Interviewer: This site mixes acidic and basic side chains with exposed hydrophobic ones, so a binder has to accommodate both charges while covering nonpolar surface. The target is a bacterial addiction module antidote protein of the HigA family, and the binder is an antibody Fv.

Target sequence: MIRVPTHREPTHPGEMLLEEFLQPMDITQRELAAAIHVPYQRINELVNKKRGVTPSTALRLARFFGVSADFWLNLQMRWDLFKAE

Starting design: VH: QVQLVESGGGVVRPGRSLRLSCAASGFTISKSSMNWVRQAPGKGLEWVAYILKVFALTYYRDSVKGRFTISRDDSKNTLYLQMNSLRTEDTAVYYCARDDKLESNGQENYDAMQVWGLGTTVTVSS VL: DIVMTQSPLSLSVTPGEPASISCRSSQSLLEPDGDLDVDWYLQKPGHSPQLLIYLISNRFSGVPDRFSGSGSGTEYTLKISRVEAEDVGVYYCMQFDYAKSTFGQGTKLEIK

A model of the two together, with the target as the first chain:
């Protein structure tokens, strides 16, 4: 379960991807894009918070990292709710 | 003292095979994604093959796919390019290049071909 | 596959004057408003290529600040604010997508 801070911006899925997966695992954006067969732009825009994670991307990330697609989609939902307020 | 040294180039006839080696020193080859890049005499750079450090997945330019194989031997700290069914248009200097992680504004993980060897020459002629 | 087309293919510049090299990508795999992962390399005469600019605009360590990169979408540019004699060589743009790298044809820079 992802905890949403009551007085600050929740963690964007792209921030989670970069800081908690790519950096600790020493995987670059180019390497991830190659491994999950998506355009580099898709990964770069996600990491830079210019785009959200879609169900298709969530499934690819889930398969690669061994976490559920729901993990990624819940991060996106919390972000979207915060931005709508 | 990170260094890449290519070897195994030579003169061969079309249809023959050749294996290039790229000996790495100053780093562990399995911890980097690696490239082969070639340059025909008087021509520009042409990417040939890529081996991804994660799962050792391999990728090739279309013109060499099925003929060339990139691989590595971690015990020898060496990258290879096996070139089969060589053609005259494969004549070039072959470089190996290591991708290194770079930081940019916004603290994103990027990489680029920072470390290059000196090249080894392959000549395919009748 | 993405094709990178450089312009001009040859450039002769008076020392101290600016130079500009452009690189255009094909649109076969790109959204019109998306950016490529574009790097710039310099190959000096008789040497292996060296990284100059990475991810469009970031100077590699030790690269002088007279070099700058910019661009978006399908158009990317390398600029040299004041060309010096040591800048001679062939400049290449390169893009990475779907685990494949594609170089431009190269732009030969010479001193007038």

How are the variants compared?

Designer: Each is set against the template, the best design so far. The structures, and every verdict on whether binding strengthens, weakens or holds, are computed rather than measured. Binder residues carry VH or VL, and numbering runs sequentially along each chain instead of following an antibody scheme.

Interviewer: What does VH Phe55Tyr do in CDR-H2?

Designer: The phenylalanine rests against target Phe64. Tyrosine is predicted to be tolerated, and the template stays. The ring keeps its contact and adds a hydrogen bond to the Phe64 backbone, which may only repay the cost of taking a hydroxyl out of water.

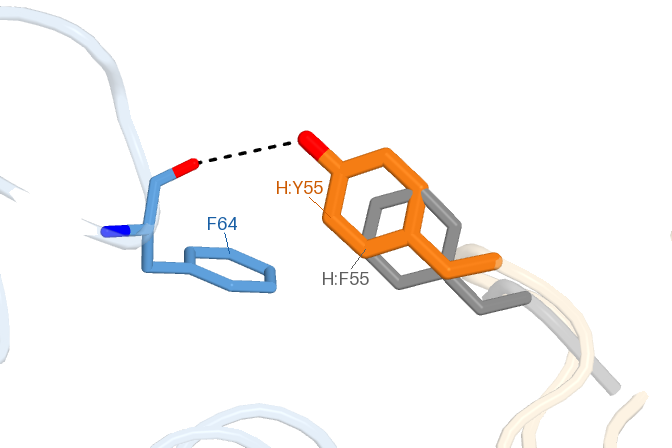
VH Phe55Tyr beside target Phe64, with the old side chain gray, the new one orange and target residues blue. In every panel, a dashed line is a polar contact in that particular model; the description keeps to bonds found in a majority of the models.

Interviewer: And VL Gly34Glu, in CDR-L1?

Designer: The glycine only grazes target Gln41 and Glu45. This variant ranks higher and becomes the template. Glutamate forms salt bridges with target Arg42 and Arg51, and reaching that basic pair probably explains the gain. Elsewhere, the VL Asp33 backbone gains a hydrogen bond to target Gln41, while VH Lys53 loses its salt bridge to target Asp26.

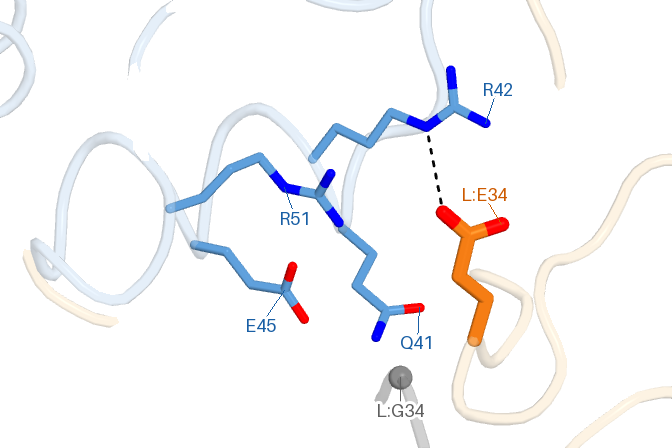
VL Gly34Glu with target Gln41, Arg42, Glu45 and Arg51.

Interviewer: How does VH Asn109Glu fare in CDR-H3?

Designer: The asparagine lies against target Thr28 and Gln29 and hydrogen bonds to the Gln29 backbone. The variant ranks about level and is not kept. Glutamate retains only the bond between the two backbones, suggesting that the asparagine side chain adds little.

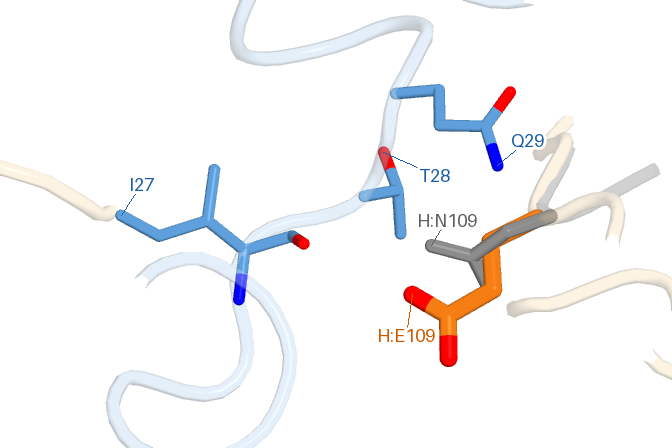
VH Asn109Glu with target Ile27, Thr28 and Gln29.

Interviewer: What about VH Leu52Tyr together with VL Tyr98His?

Designer: The leucine, in CDR-H2, sits against target Glu31, and the tyrosine, in CDR-L3, against target His37 and Val38. The pair ranks far lower. No reliable bound arrangement emerges, so contacts cannot explain the drop or assign it to either mutation.

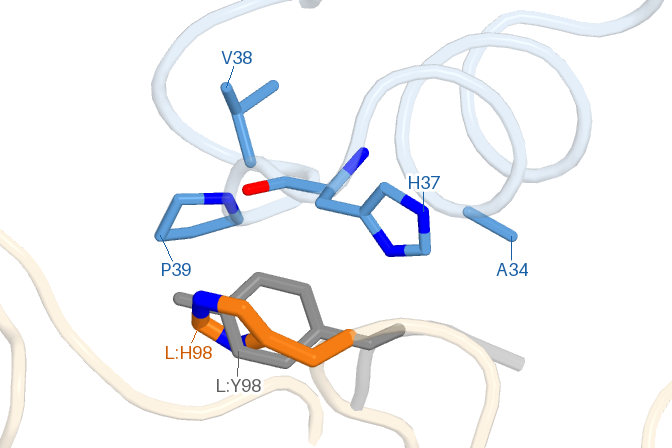
VL Tyr98His with target Ala34, His37, Val38 and Pro39.

Interviewer: And VH Leu52Lys with VH Lys101His?

Designer: Besides the leucine's contact with target Glu31, this involves a CDR-H3 lysine that forms a salt bridge with target Asp26 and touches Thr28. The combination is predicted to be severely damaging, and its placement is uncertain. Mostly neutral histidine would be a poor partner for Asp26, but either mutation could be responsible.

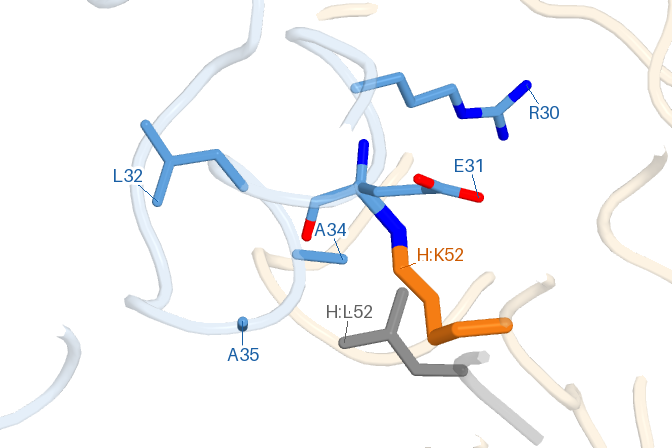
VH Leu52Lys with target Arg30, Glu31, Leu32, Ala34 and Ala35.

Interviewer: What happens with the neighbors VH Asn109Tyr and VH Tyr110Glu?

Designer: The asparagine meets target Thr28 and Gln29, while the original tyrosine leans on target Arg30 and Tyr40. This variant ranks lower, with no dependable model of the complex. Losing the aromatic packing is a plausible cause, though added bulk at VH position 109 could also matter.

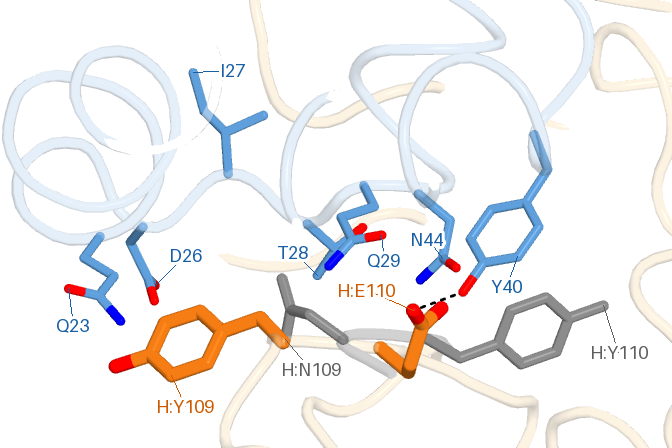
VH Asn109Tyr and VH Tyr110Glu with target residues including Thr28, Gln29 and Tyr40.

Interviewer: What does VH Leu52Arg do alone?

Designer: It replaces the leucine lying against target Glu31, and is predicted to be damaging. The new contacts are unresolved. Although Glu31 offers an opposite charge, I infer that this spot suits a compact nonpolar side chain better than a long charged one.

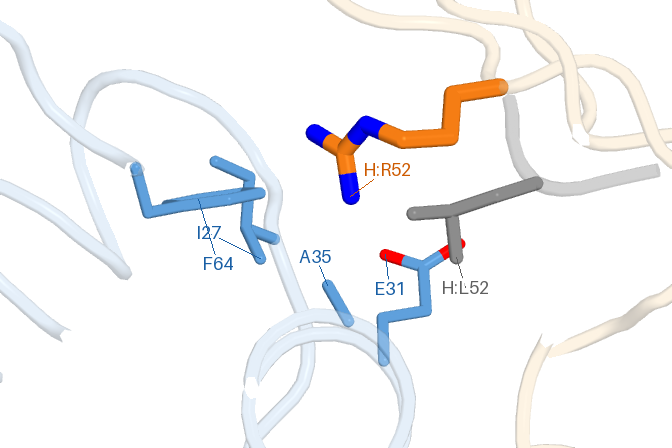
VH Leu52Arg with target Ile27, Glu31, Ala35 and Phe64.

Interviewer: And next door, VH Lys53Tyr?

Designer: The lysine touches target Asp26, hydrogen bonds to its backbone and forms a salt bridge with target Glu31. Tyrosine ranks lower. It merely rests against Glu31, and VH Asn109 and VH Asp111 both stop packing against target Thr28. The likely cost is exchanging two polar links for simple contact.

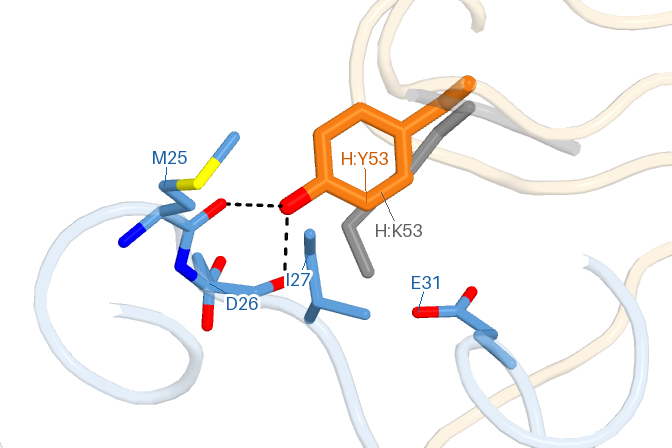
VH Lys53Tyr with target Met25, Asp26, Ile27 and Glu31.

Interviewer: How about VH Leu52Glu with VH Tyr110Lys?

Designer: The leucine contacts target Glu31, and the tyrosine target Arg30 and Tyr40. The variant ranks far lower and cannot be placed with confidence. Each mutation could bring like charges together, glutamate near Glu31 and lysine near Arg30, but their effects cannot be separated.

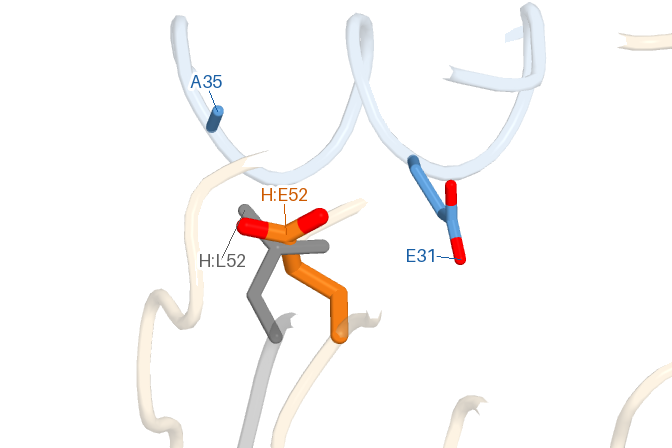
VH Leu52Glu, laid onto the earlier design's pose, with target Glu31 and Ala35.

Interviewer: What of VL Asp37Arg with VL Ala99Phe?

Designer: The aspartate, in CDR-L1, lies against target Tyr40, and the alanine, in CDR-L3, just brushes target Ala34. Together the mutations are predicted to be severely damaging, leaving no trustworthy geometry. Arginine might repel nearby target Arg30, or phenylalanine might lack room; both are conjecture.

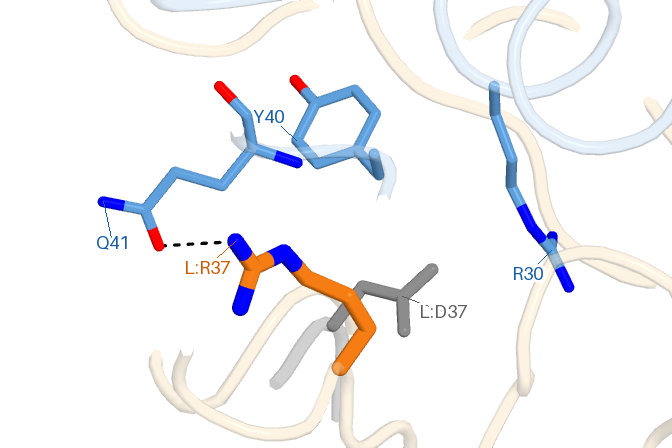
VL Asp37Arg with target Arg30, Tyr40 and Gln41.

Interviewer: And VH Gly106Glu with VL Asp39Glu?

Designer: The CDR-H3 glycine scarcely reaches target Gln29, and the CDR-L1 aspartate has no consistent target contact in this template. The pair is predicted to be tolerated and is not carried forward. VH Glu106 stays marginal, while the longer VL Glu39 forms a salt bridge with target Arg30. The contacts do not explain why that brings no net gain.

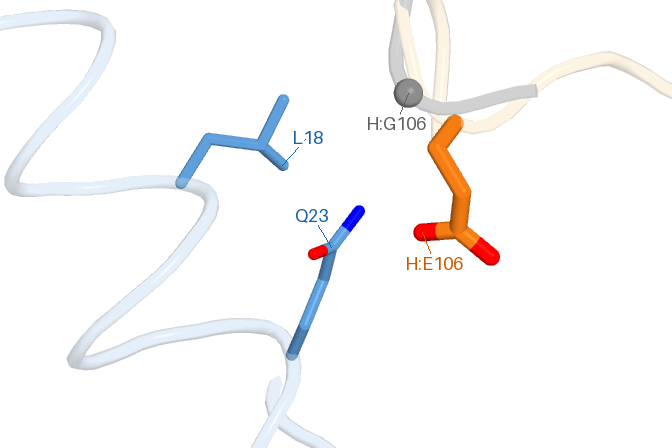
VH Gly106Glu with target Leu18 and Gln23.

Interviewer: What does VL Tyr98Thr change?

Designer: It removes the ring lying on target His37 and Val38. The ranking is about unchanged, so the template stands. Threonine touches the same two residues, and VL Leu30 picks up target Pro39, so a large aromatic appears dispensable here.

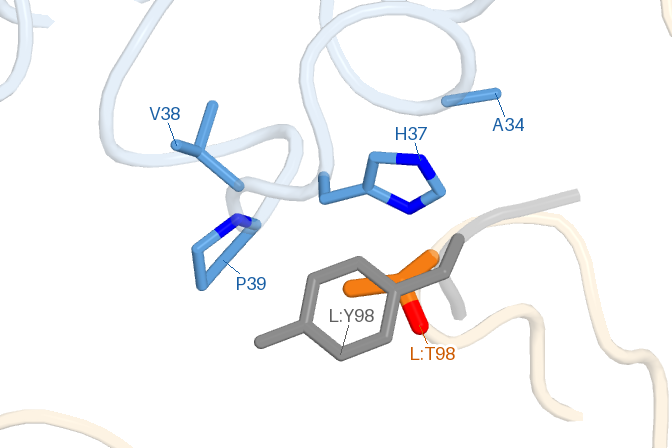
VL Tyr98Thr with target Ala34, His37, Val38 and Pro39.

Interviewer: How does VH Leu52Tyr fare with VH Asp111His?

Designer: The leucine adjoins target Glu31. The aspartate, in CDR-H3, touches target Thr28 and Arg30, hydrogen bonding to the former and, through its backbone, to the latter; it also sits near the like charge of Glu31. This pair ranks far lower, without a credible bound structure. Two rings might crowd the area around Glu31, but neither is tested alone.

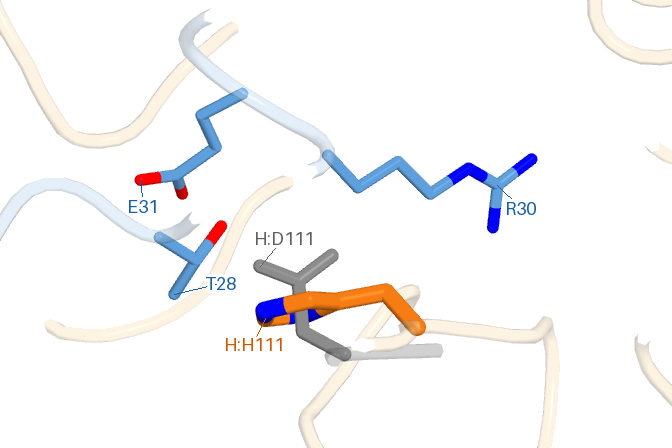
VH Asp111His with target Thr28, Arg30 and Glu31.

Interviewer: And VH Lys53His with VL Ala99Gly?

Designer: The lysine links the target's Asp26 backbone and Glu31, while the alanine hardly meets target Ala34. The pair is predicted to be advantageous, and both mutations enter the template. Histidine keeps the bond to the Asp26 backbone and hydrogen bonds to Glu31; glycine remains at the fringe of Ala34. VH Leu57 now touches target Ala35, and hydrogen bonds appear from VH Tyr59 to the target's Ala34 backbone and from VH Asn109 to target Tyr40. The loops may seat better, though neither mutation can take sole credit.

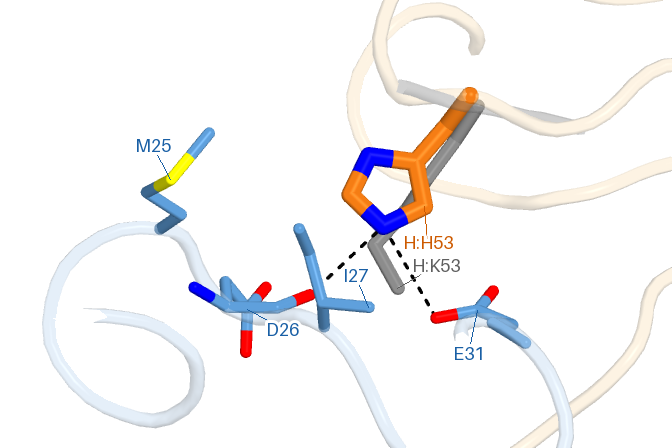
VH Lys53His with target Met25, Asp26, Ile27 and Glu31.

Interviewer: What about VH Asp111Thr?

Designer: In this template the aspartate has its earlier contacts plus a salt bridge to target Arg30. Threonine ranks about the same and is not adopted. It keeps the backbone hydrogen bond to Arg30 and lies against target Thr28 and Glu31. Relief from repulsion by Glu31 may offset the lost salt bridge and Thr28 hydrogen bond.

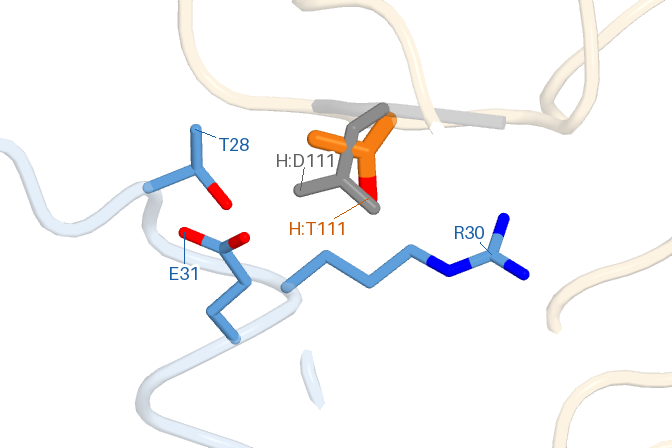
VH Asp111Thr with target Thr28, Arg30 and Glu31.

Interviewer: And VL Asp97Leu, in CDR-L3?

Designer: The aspartate makes no lasting contact with the target. Leucine ranks higher and joins the template. It settles against target Pro39, while VL Glu34 gains packing against target Arg42 and recovers a salt bridge to Arg51. Covering the nonpolar proline ring probably helps, and may also steady the neighboring loop.

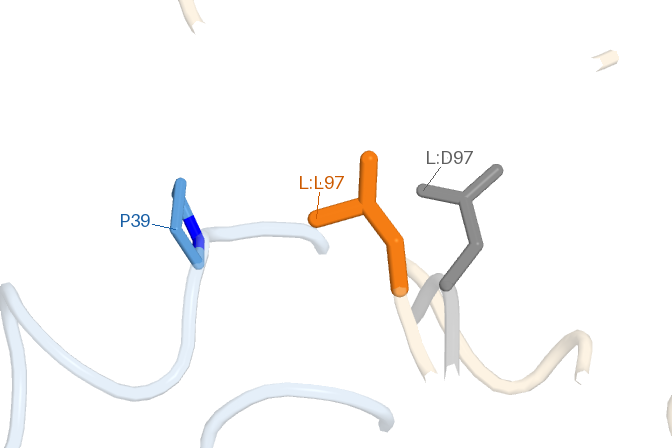
VL Asp97Leu with target Pro39.

Interviewer: What does VH Asp111Ser do?

Designer: The aspartate still bonds to target Thr28 and Arg30, close to Glu31. Serine is predicted to be tolerated, leaving the template as it is. It preserves the hydrogen bond to Thr28 and the backbone bond to Arg30 without the salt bridge, although VL Asp33 and VL Glu34 lose some contacts. As with threonine, a small polar residue seems sufficient.

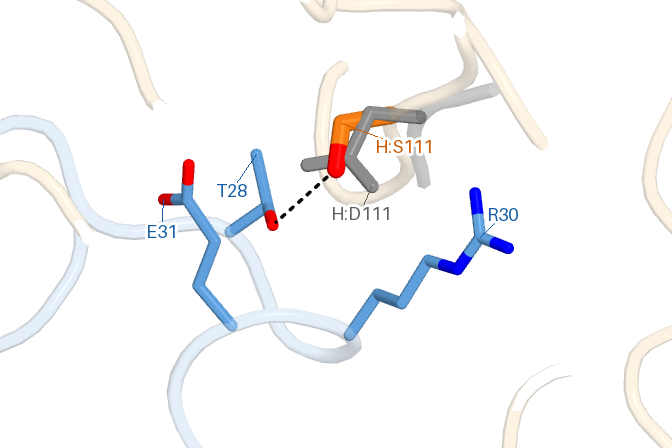
VH Asp111Ser with target Thr28, Arg30 and Glu31.

Interviewer: Which design ranks highest overall?

Designer: The one carrying VH Lys53His, VL Gly34Glu, VL Asp97Leu and VL Ala99Gly. It ranks far higher than the start, and its interface is predicted with confidence.

Final design: VH: QVQLVESGGGVVRPGRSLRLSCAASGFTISKSSMNWVRQAPGKGLEWVAYILHVFALTYYRDSVKGRFTISRDDSKNTLYLQMNSLRTEDTAVYYCARDDKLESNGQENYDAMQVWGLGTTVTVSS VL: DIVMTQSPLSLSVTPGEPASISCRSSQSLLEPDEDLDVDWYLQKPGHSPQLLIYLISNRFSGVPDRFSGSGSGTEYTLKISRVEAEDVGVYYCMQFLYGKSTFGQGTKLEIK

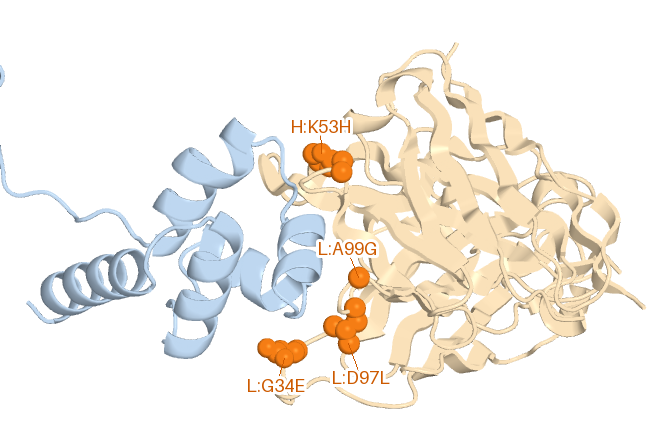
The whole final complex, with the target pale blue, the binder pale orange and side chains that differ from the start as orange spheres.

Interviewer: So what does this target want from a binder?

Designer: The predictions favor an acid at VL 34 facing target Arg42 and Arg51, and a nonpolar side chain at VL 97 over target Pro39. At VH 53 they favor a hydrogen bond donor reaching both the target's Asp26 backbone and Glu31, with histidine ranking best in company with VL Gly99. They also favor keeping VH Leu52 against target Glu31 and Ala35.

Support is less direct for VH Lys101 at target Asp26, VH Tyr110 at target Arg30 and Tyr40, and VL Asp37 at target Tyr40, because each changes only in pairs. There is latitude for phenylalanine or tyrosine at VH 55, asparagine or glutamate at VH 109, small polar residues at VH 111, and tyrosine or threonine at VL 98.

The predictions disfavor arginine at VH 52 and tyrosine at VH 53. More tentatively, they disfavor other charged or bulky residues at VH 52, charges at VH 110, arginine at VL 37, and rings at VH 111 or VL 99.